# Fitting a minibinder to a dUTPase-like domain

The surface covered by this binder is a stretch of beta strands rich in aromatic and other nonpolar side chains, bordered by loops bearing tyrosines, prolines and charged residues. It belongs to a dUTPase-like domain-containing protein from unclassified Chloroflexota.

Target sequence: MAELKYAKCFVKMDKPNLKLPTYRKPTDKKTTKRLAYIDQDTVKGAEFGSENVWLLPGGPKEQKIMDPNTEPYTRFIGFYSYNYESIHDLCAEVEIHIGGEKHIVKKSFAVFIPPNLEVGPLIIRNITKPVFFMMAFPCGKAIKK

Starting binder, 80 residues: GYKPLIFEFEDNSNDNIEAMDKEQKKARRLRLMTRELEKMVEAVYQWLEEQGLDTPQLRLMIRAAAGIAAAAFAQMLAAR

Here is the predicted structure of the unmutated complex.
Amino acid sequence: MAELKYAKCFVKMDKPNLKLPTYRKPTDKKTTKRLAYIDQDTVKGAEFGSENVWLLPGGPKEQKIMDPNTEPYTRFIGFYSYNYESIHDLCAEVEIHIGGEKHIVKKSFAVFIPPNLEVGPLIIRNITKPVFFMMAFPCGKAIKK
Amino acid sequence: GYKPLIFEFEDNSNDNIEAMDKEQKKARRLRLMTRELEKMVEAVYQWLEEQGLDTPQLRLMIRAAAGIAAAAFAQMLAAR
């Protein structure tokens, strides 16, 4: 079968040699299920990137997702519960430091980090139902000074 | 400087969940998730304007992130 013209624009799971930002720490391989990773390396010409993974129960009680880091662009970080009864209950605990302030969140949430504000460490604990972790960021020529 | 935005999801419906069958519960869950993601997008757009960070690229990024989250949730729900 002939290859489709736009097949290279589709990002597939489990791509080998995926390069993540240096502050991003690997989570447990058996309980981390990557949906997609988008950046200029995986999608040529992308104006923003995103990481999209399911964090499943059964892994370590605590996992660091990010070291402290500061970037010159806005970032989106989201954690959403796959909770059959209540979508607002994350069924996990997330610790995130924003501008040096410690936040402990047990609800499904998103946070938007403006340019030049330190974020991290980012830690997730005690996952009892699947949690969708997402980060989005501008990249390429879309990064604004 | 700029201030971060934290958006927490809410479940403030008055649905009688116990009276629902399996398919009704699935539909409800997707509906509530979608509604919260739309609220998030609206809150972020307002935040972008207030912070002076509002660009077409960031608006597209936030809309795309919400769409991916909704799609991921729908896929996980359908797998059950």

The starting binder paired a short strand with the target's backbone at Ala110 and Phe112, and laid two helices across the neighbouring side chains. Each candidate was made from the best design so far, called the parent. All structures and effects described here came from computation, with nothing measured by experiment.

## 1. Met40Trp

Here Met40Trp sharply lowered predicted binding. Methionine, in the binder's first helix, had nestled against the target's Phe76, Ala110 and Phe112, and tryptophan lost the contact with Phe112. A broad, rigid ring probably fitted poorly where a flexible chain could adapt. The starting design remained the parent.

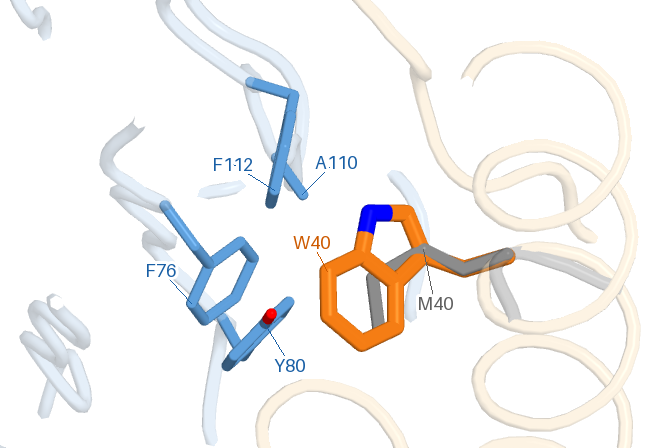
Met40Trp, with the old side chain gray, the new one orange, and target residues Phe76, Tyr80, Ala110 and Phe112 blue. Here and below, any dashes link polar atoms that lie close in one sampled model; the discussion ignores those that don't recur across predictions.

## 2. Asp11Asn and Ala69Phe

With Asp11Asn and Ala69Phe, predicted binding suffered. Binder loop residue 11 still touched the target's His88. In the second helix, phenylalanine kept alanine's contacts with target Tyr80 and Phe132 and added Phe76, Gly78 and Met134. That may have meant crowding, although neither substitution was tested alone. Both were dropped.

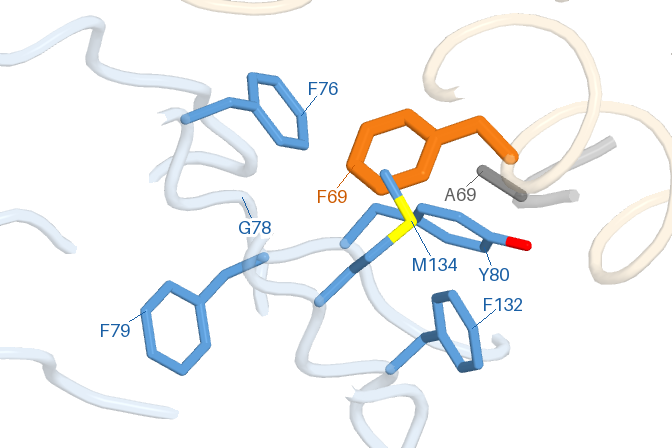
Ala69Phe among target residues including Phe76, Tyr80, Phe132 and Met134.

## 3. Phe7Ile and Glu36Ile

The candidate with Phe7Ile and Glu36Ile, set against the parent, was predicted to be a far weaker binder. Binder strand residue 7 kept its backbone hydrogen bond to target Ala110, and residue 36 in the first helix still met target Ile87. The contacts, which shifted only modestly elsewhere, did not explain the loss. The pair was discarded.

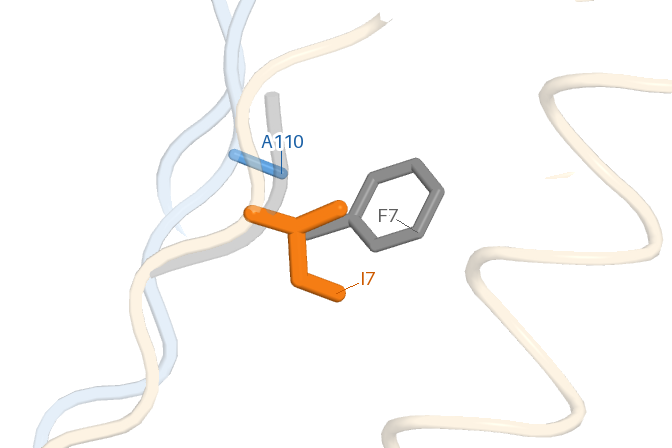
Phe7Ile beside the target's Ala110.

## 4. Leu60Ser and Arg80Asp

The changes were Leu60Ser and Arg80Asp, and the modelled hold on the target became tighter. Serine, in the second helix, gave up leucine's contact with target Phe48. At the binder's C-terminus, aspartate kept arginine's contact with target Tyr82 and hydrogen bond to Tyr84, and added a hydrogen bond to Tyr82. Elsewhere, binder Lys25 formed a salt bridge with target Glu85.

A carboxylate is a good partner for tyrosine hydroxyls, which may have helped, but the credit could not be divided between the substitutions. Both were carried forward.

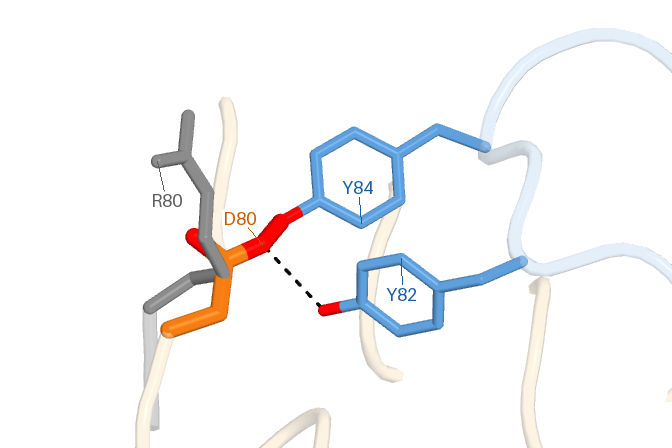
Arg80Asp with the target's Tyr82 and Tyr84.

## 5. Asp11Ile

The Asp11Ile candidate showed poorer predicted binding. In the parent, this loop aspartate touched target Ile87 and His88. Isoleucine kept only Ile87, and the salt bridge from binder Lys25 to target Glu85 also vanished. Aspartate may have been better at positioning this part of the binder, and it stayed.

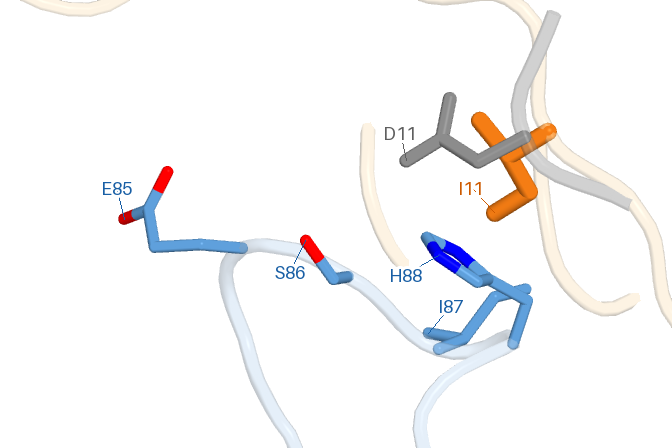
Asp11Ile near the target loop from Glu85 to His88.

## 6. Met40Phe

Here Met40Phe greatly reduced computed binding. Like tryptophan, phenylalanine touched target Phe76 and Ala110 but lost Phe112, while binder Trp47 and Leu58 came away from target Thr74. The similar results suggested that an aromatic ring here disturbed the seating of the helices. Methionine was retained.

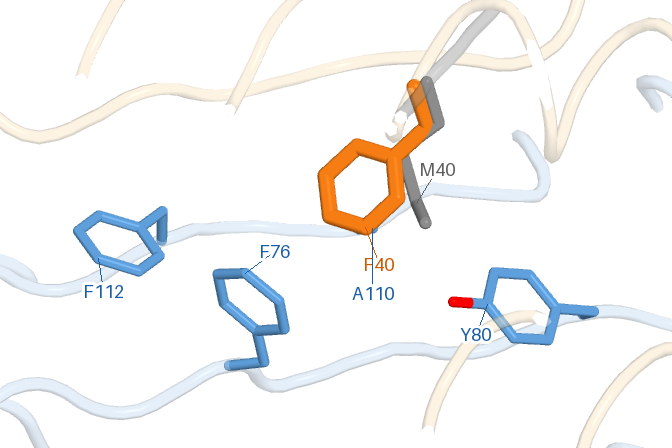
Met40Phe facing the target's Phe76, Tyr80, Ala110 and Phe112.

## 7. Arg29Ala

With Arg29Ala, predicted binding improved. Arginine had reached from the first helix to hydrogen-bond with the target backbone at Ser81 and Asn83, and had lain against Asn83, Tyr84 and Ile87. Alanine touched only Tyr84, while binder Met33 gained contact with target Ile87. Confining a long, charged side chain and stripping away its water may have cost more than the hydrogen bonds repaid. This candidate became the parent.

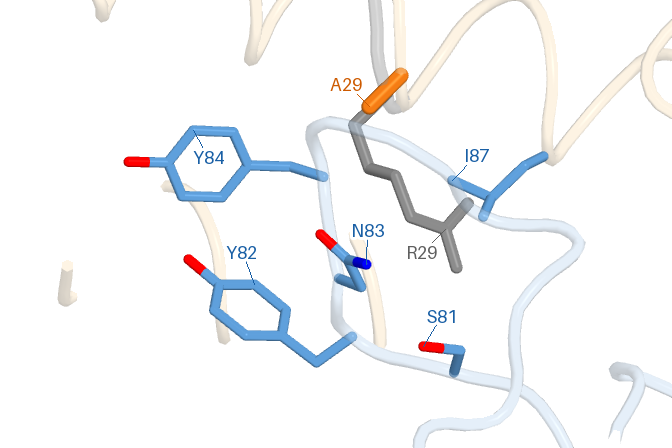
Arg29Ala beside the target's Ser81, Tyr82, Asn83, Tyr84 and Ile87.

## 8. Ala29Leu

The Ala29Leu candidate, compared with its parent, was a roughly equivalent binder in the prediction. Leucine extended beyond target Tyr84 to Tyr82, Asn83 and Ile87, though binder Met33 lost its contact with Ile87. The site apparently had room, so the previous gain probably owed more to removing arginine than to small size. Alanine stayed.

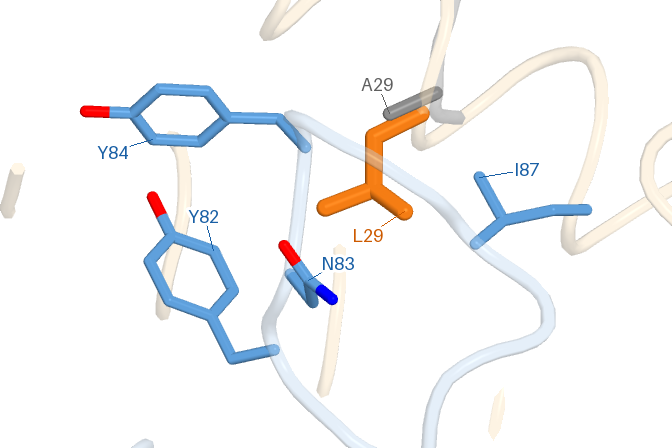
Ala29Leu with the target's Tyr82, Asn83, Tyr84 and Ile87.

## 9. Val44Gly

The change was Val44Gly, and its predicted effect was a tighter hold. Both valine and glycine, in the first helix, only grazed target Phe112. Around them, binder Leu5 and Met40 regained contact with that ring and Trp47 with target Thr74, while some other contacts were lost. Glycine usually destabilizes a helix, but removing the side chain may have let its neighbours settle better. The substitution was carried forward.

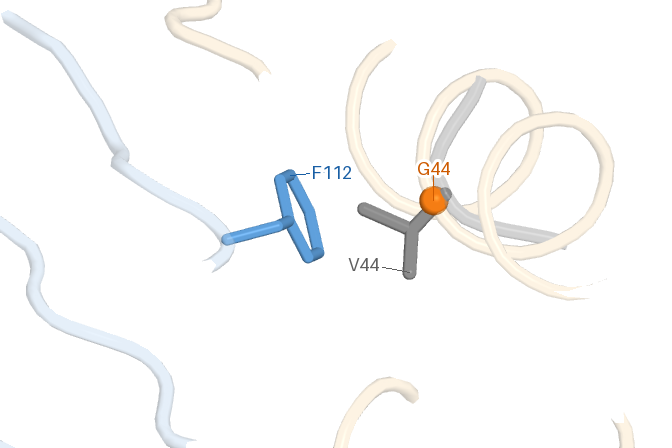
Val44Gly near the target's Phe112.

## 10. Met61Asn

The Met61Asn candidate showed essentially unchanged predicted binding. Methionine in the second helix spanned target Phe48, Ala136, Phe137 and Pro138, whereas the shorter, polar asparagine reached only Phe48. That patch seemingly contributed less than its contacts implied. The parent was kept.

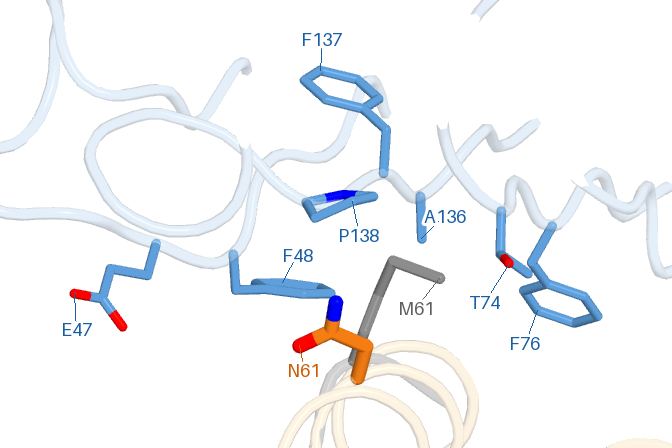
Met61Asn amid target residues including Phe48, Ala136, Phe137 and Pro138.

## 11. Glu10Ile

Here Glu10Ile kept modelled binding about steady. This binder loop position merely brushed target His88 with either side chain, which probably explained why trading a charge for a hydrocarbon mattered so little. The substitution was not adopted.

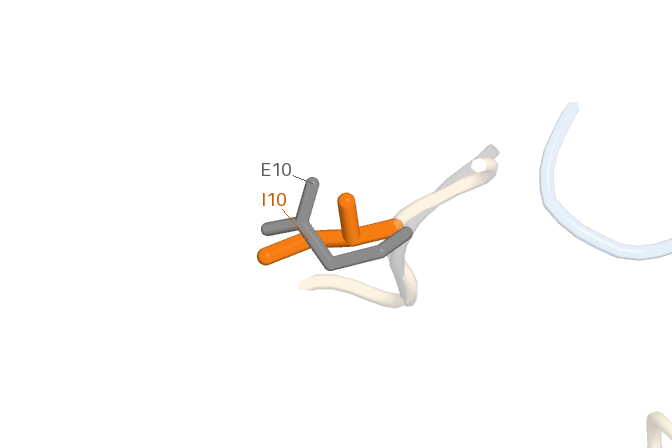
Glu10Ile, with no target residue near enough to be drawn.

## 12. Tyr2Pro and Ile17Val

As for Tyr2Pro and Ile17Val, both in binder loops, predicted binding was largely unaffected. Proline kept tyrosine's contact with target Pro114 but lost Pro115, and valine scarcely reached target Glu85, where isoleucine had rested. These contacts appeared to be peripheral, and the parent stood.

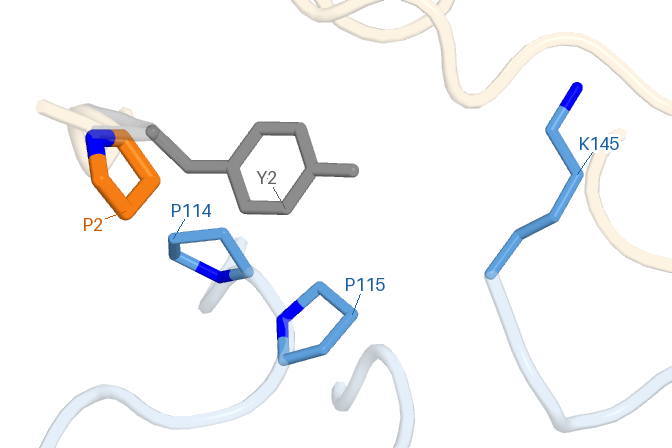
Tyr2Pro near the target's Pro114, Pro115 and Lys145.

## 13. Tyr2Lys

Set against the parent, the Tyr2Lys candidate was expected to bind about equally well. Lysine also held on to target Pro114 and let go of Pro115. Aromatic rings often stack favourably on proline, but this one again seemed dispensable. The parent did not change.

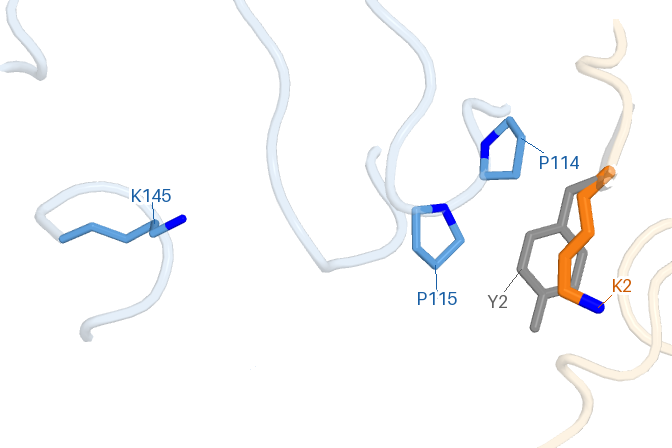
Tyr2Lys with the target's Pro114, Pro115 and Lys145.

## 14. Ile68Tyr

Changing the second helix by Ile68Tyr left the computed hold neither clearly tighter nor looser. Isoleucine touched target Asn52 and Phe132, while tyrosine touched Asn52 and Ile38. Exchanging one nonpolar partner for another may have been an even trade. Isoleucine remained.

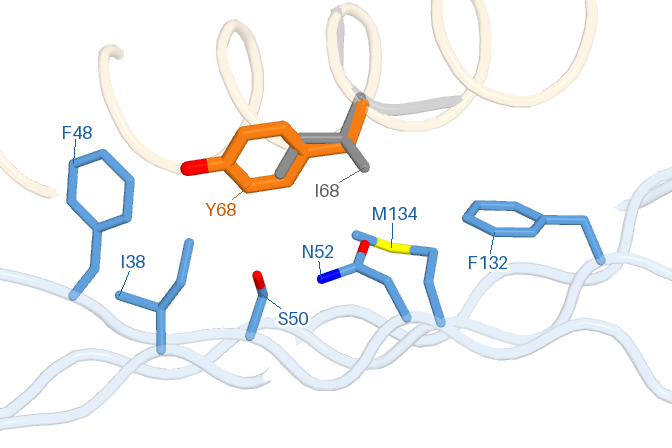
Ile68Tyr among target residues including Ile38, Phe48, Asn52 and Phe132.

## 15. Phe7Tyr

The Phe7Tyr candidate showed much the same predicted binding and was not kept. The binder strand's backbone hydrogen bond to target Ala110 persisted, as it had with isoleucine. An aromatic ring might matter here, but the earlier loss with Phe7Ile could also have come from the accompanying Glu36Ile.

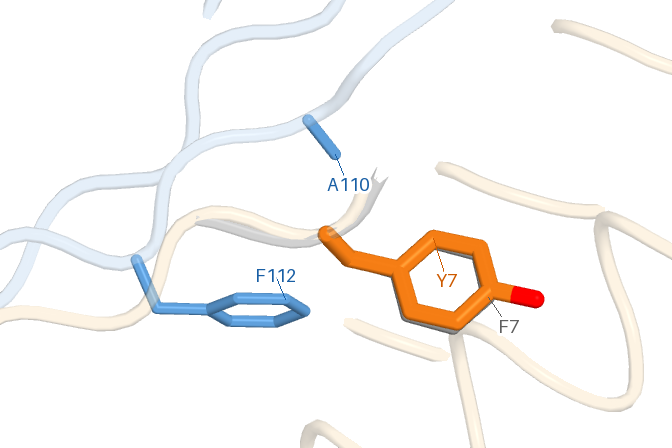
Phe7Tyr beside the target's Ala110 and Phe112.

## 16. Lys3Arg and Leu37Gly

Here Lys3Arg and Leu37Gly together left predicted binding roughly level. Binder loop residue 3 stayed positive and hardly met target Pro114. In the first helix, glycine gave up leucine's contact with target Tyr80, apparently at little cost unless the substitutions offset each other. Neither was carried forward.

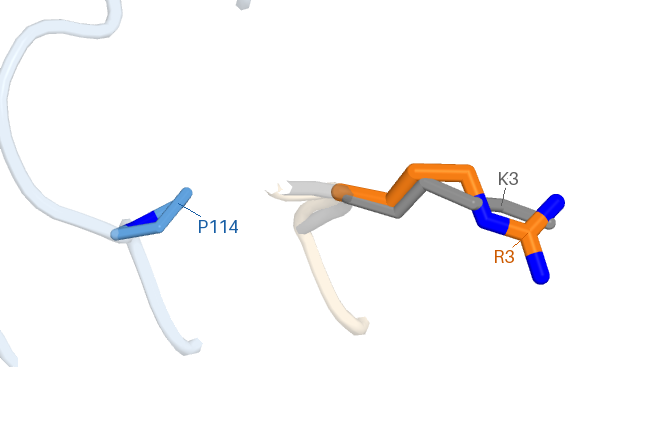
Lys3Arg near the target's Pro114.

## 17. Ala65Ser

In the case of Ala65Ser, modelled binding was little affected. Both side chains sat in the second helix against target Phe76 and Met134. Serine was probably small enough to fit despite bringing a hydroxyl into nonpolar surroundings. The parent kept alanine.

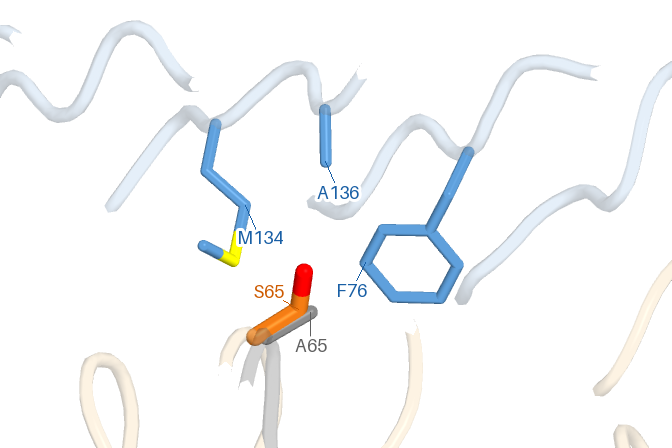
Ala65Ser facing the target's Phe76, Met134 and Ala136.

## 18. Asp80Tyr

The Asp80Tyr candidate was predicted to be about as strong a binder as the parent. The binder's new terminal tyrosine still touched target Tyr82 but lost the hydrogen bond to it, bonding instead to the target backbone from Lys5 to Lys8. A negative charge therefore seemed unnecessary here, though the new contacts brought no clear gain. Aspartate stayed.

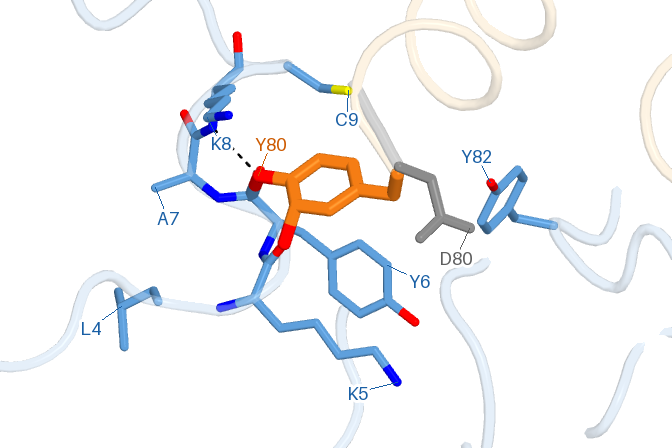
Asp80Tyr with the target's Leu4 to Cys9 and Tyr82.

## The resulting design

The best design was candidate 9, which carried Arg29Ala, Val44Gly, Leu60Ser and Arg80Asp. It was predicted to bind far better than the start, and its interface was modelled with confidence.

Final sequence: GYKPLIFEFEDNSNDNIEAMDKEQKKARALRLMTRELEKMVEAGYQWLEEQGLDTPQLRSMIRAAAGIAAAAFAQMLAAD

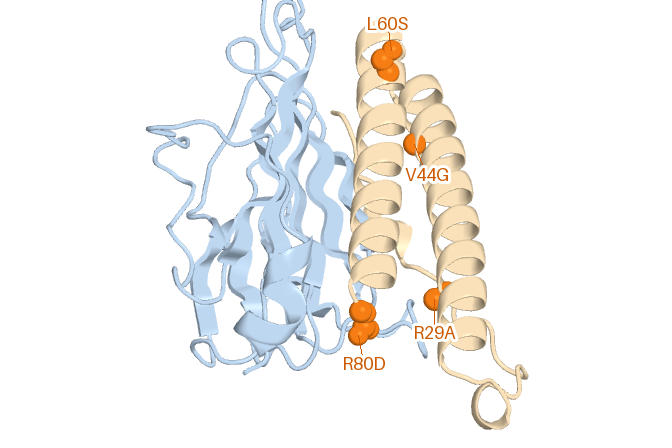
The whole final complex, with the target pale blue, the binder pale orange and the side chains that differ from the start as orange spheres.

## What this target wants from a binder

The predictions favoured a binder whose Leu5, Phe7 and Phe9 paired through their backbones with target Phe112, Ala110 and Ser108, while its helices covered the adjacent nonpolar face. The clearest side-chain preference was for flexible methionine at binder position 40, against target Phe76, Ala110 and Phe112. Binder Trp47, Phe73 and Met76 supplied further hydrophobic packing, though they were never varied.

Elsewhere on the binder, the predictions favoured alanine or leucine over arginine at 29, glycine over valine at 44, and aspartate over isoleucine at 11. Serine at 60 and aspartate at 80 helped as a pair, with tyrosine an equal alternative at 80. Either alanine or serine suited 65, and the substitutions tried at 2, 10, 61 and 68 made little difference.

The main thing to avoid was an aromatic ring at 40. The pairs Phe7Ile with Glu36Ile and Asp11Asn with Ala69Phe were also disfavoured, without a clear culprit in either. On this surface, reaching more target residues with a larger side chain was no reliable route to better predicted binding.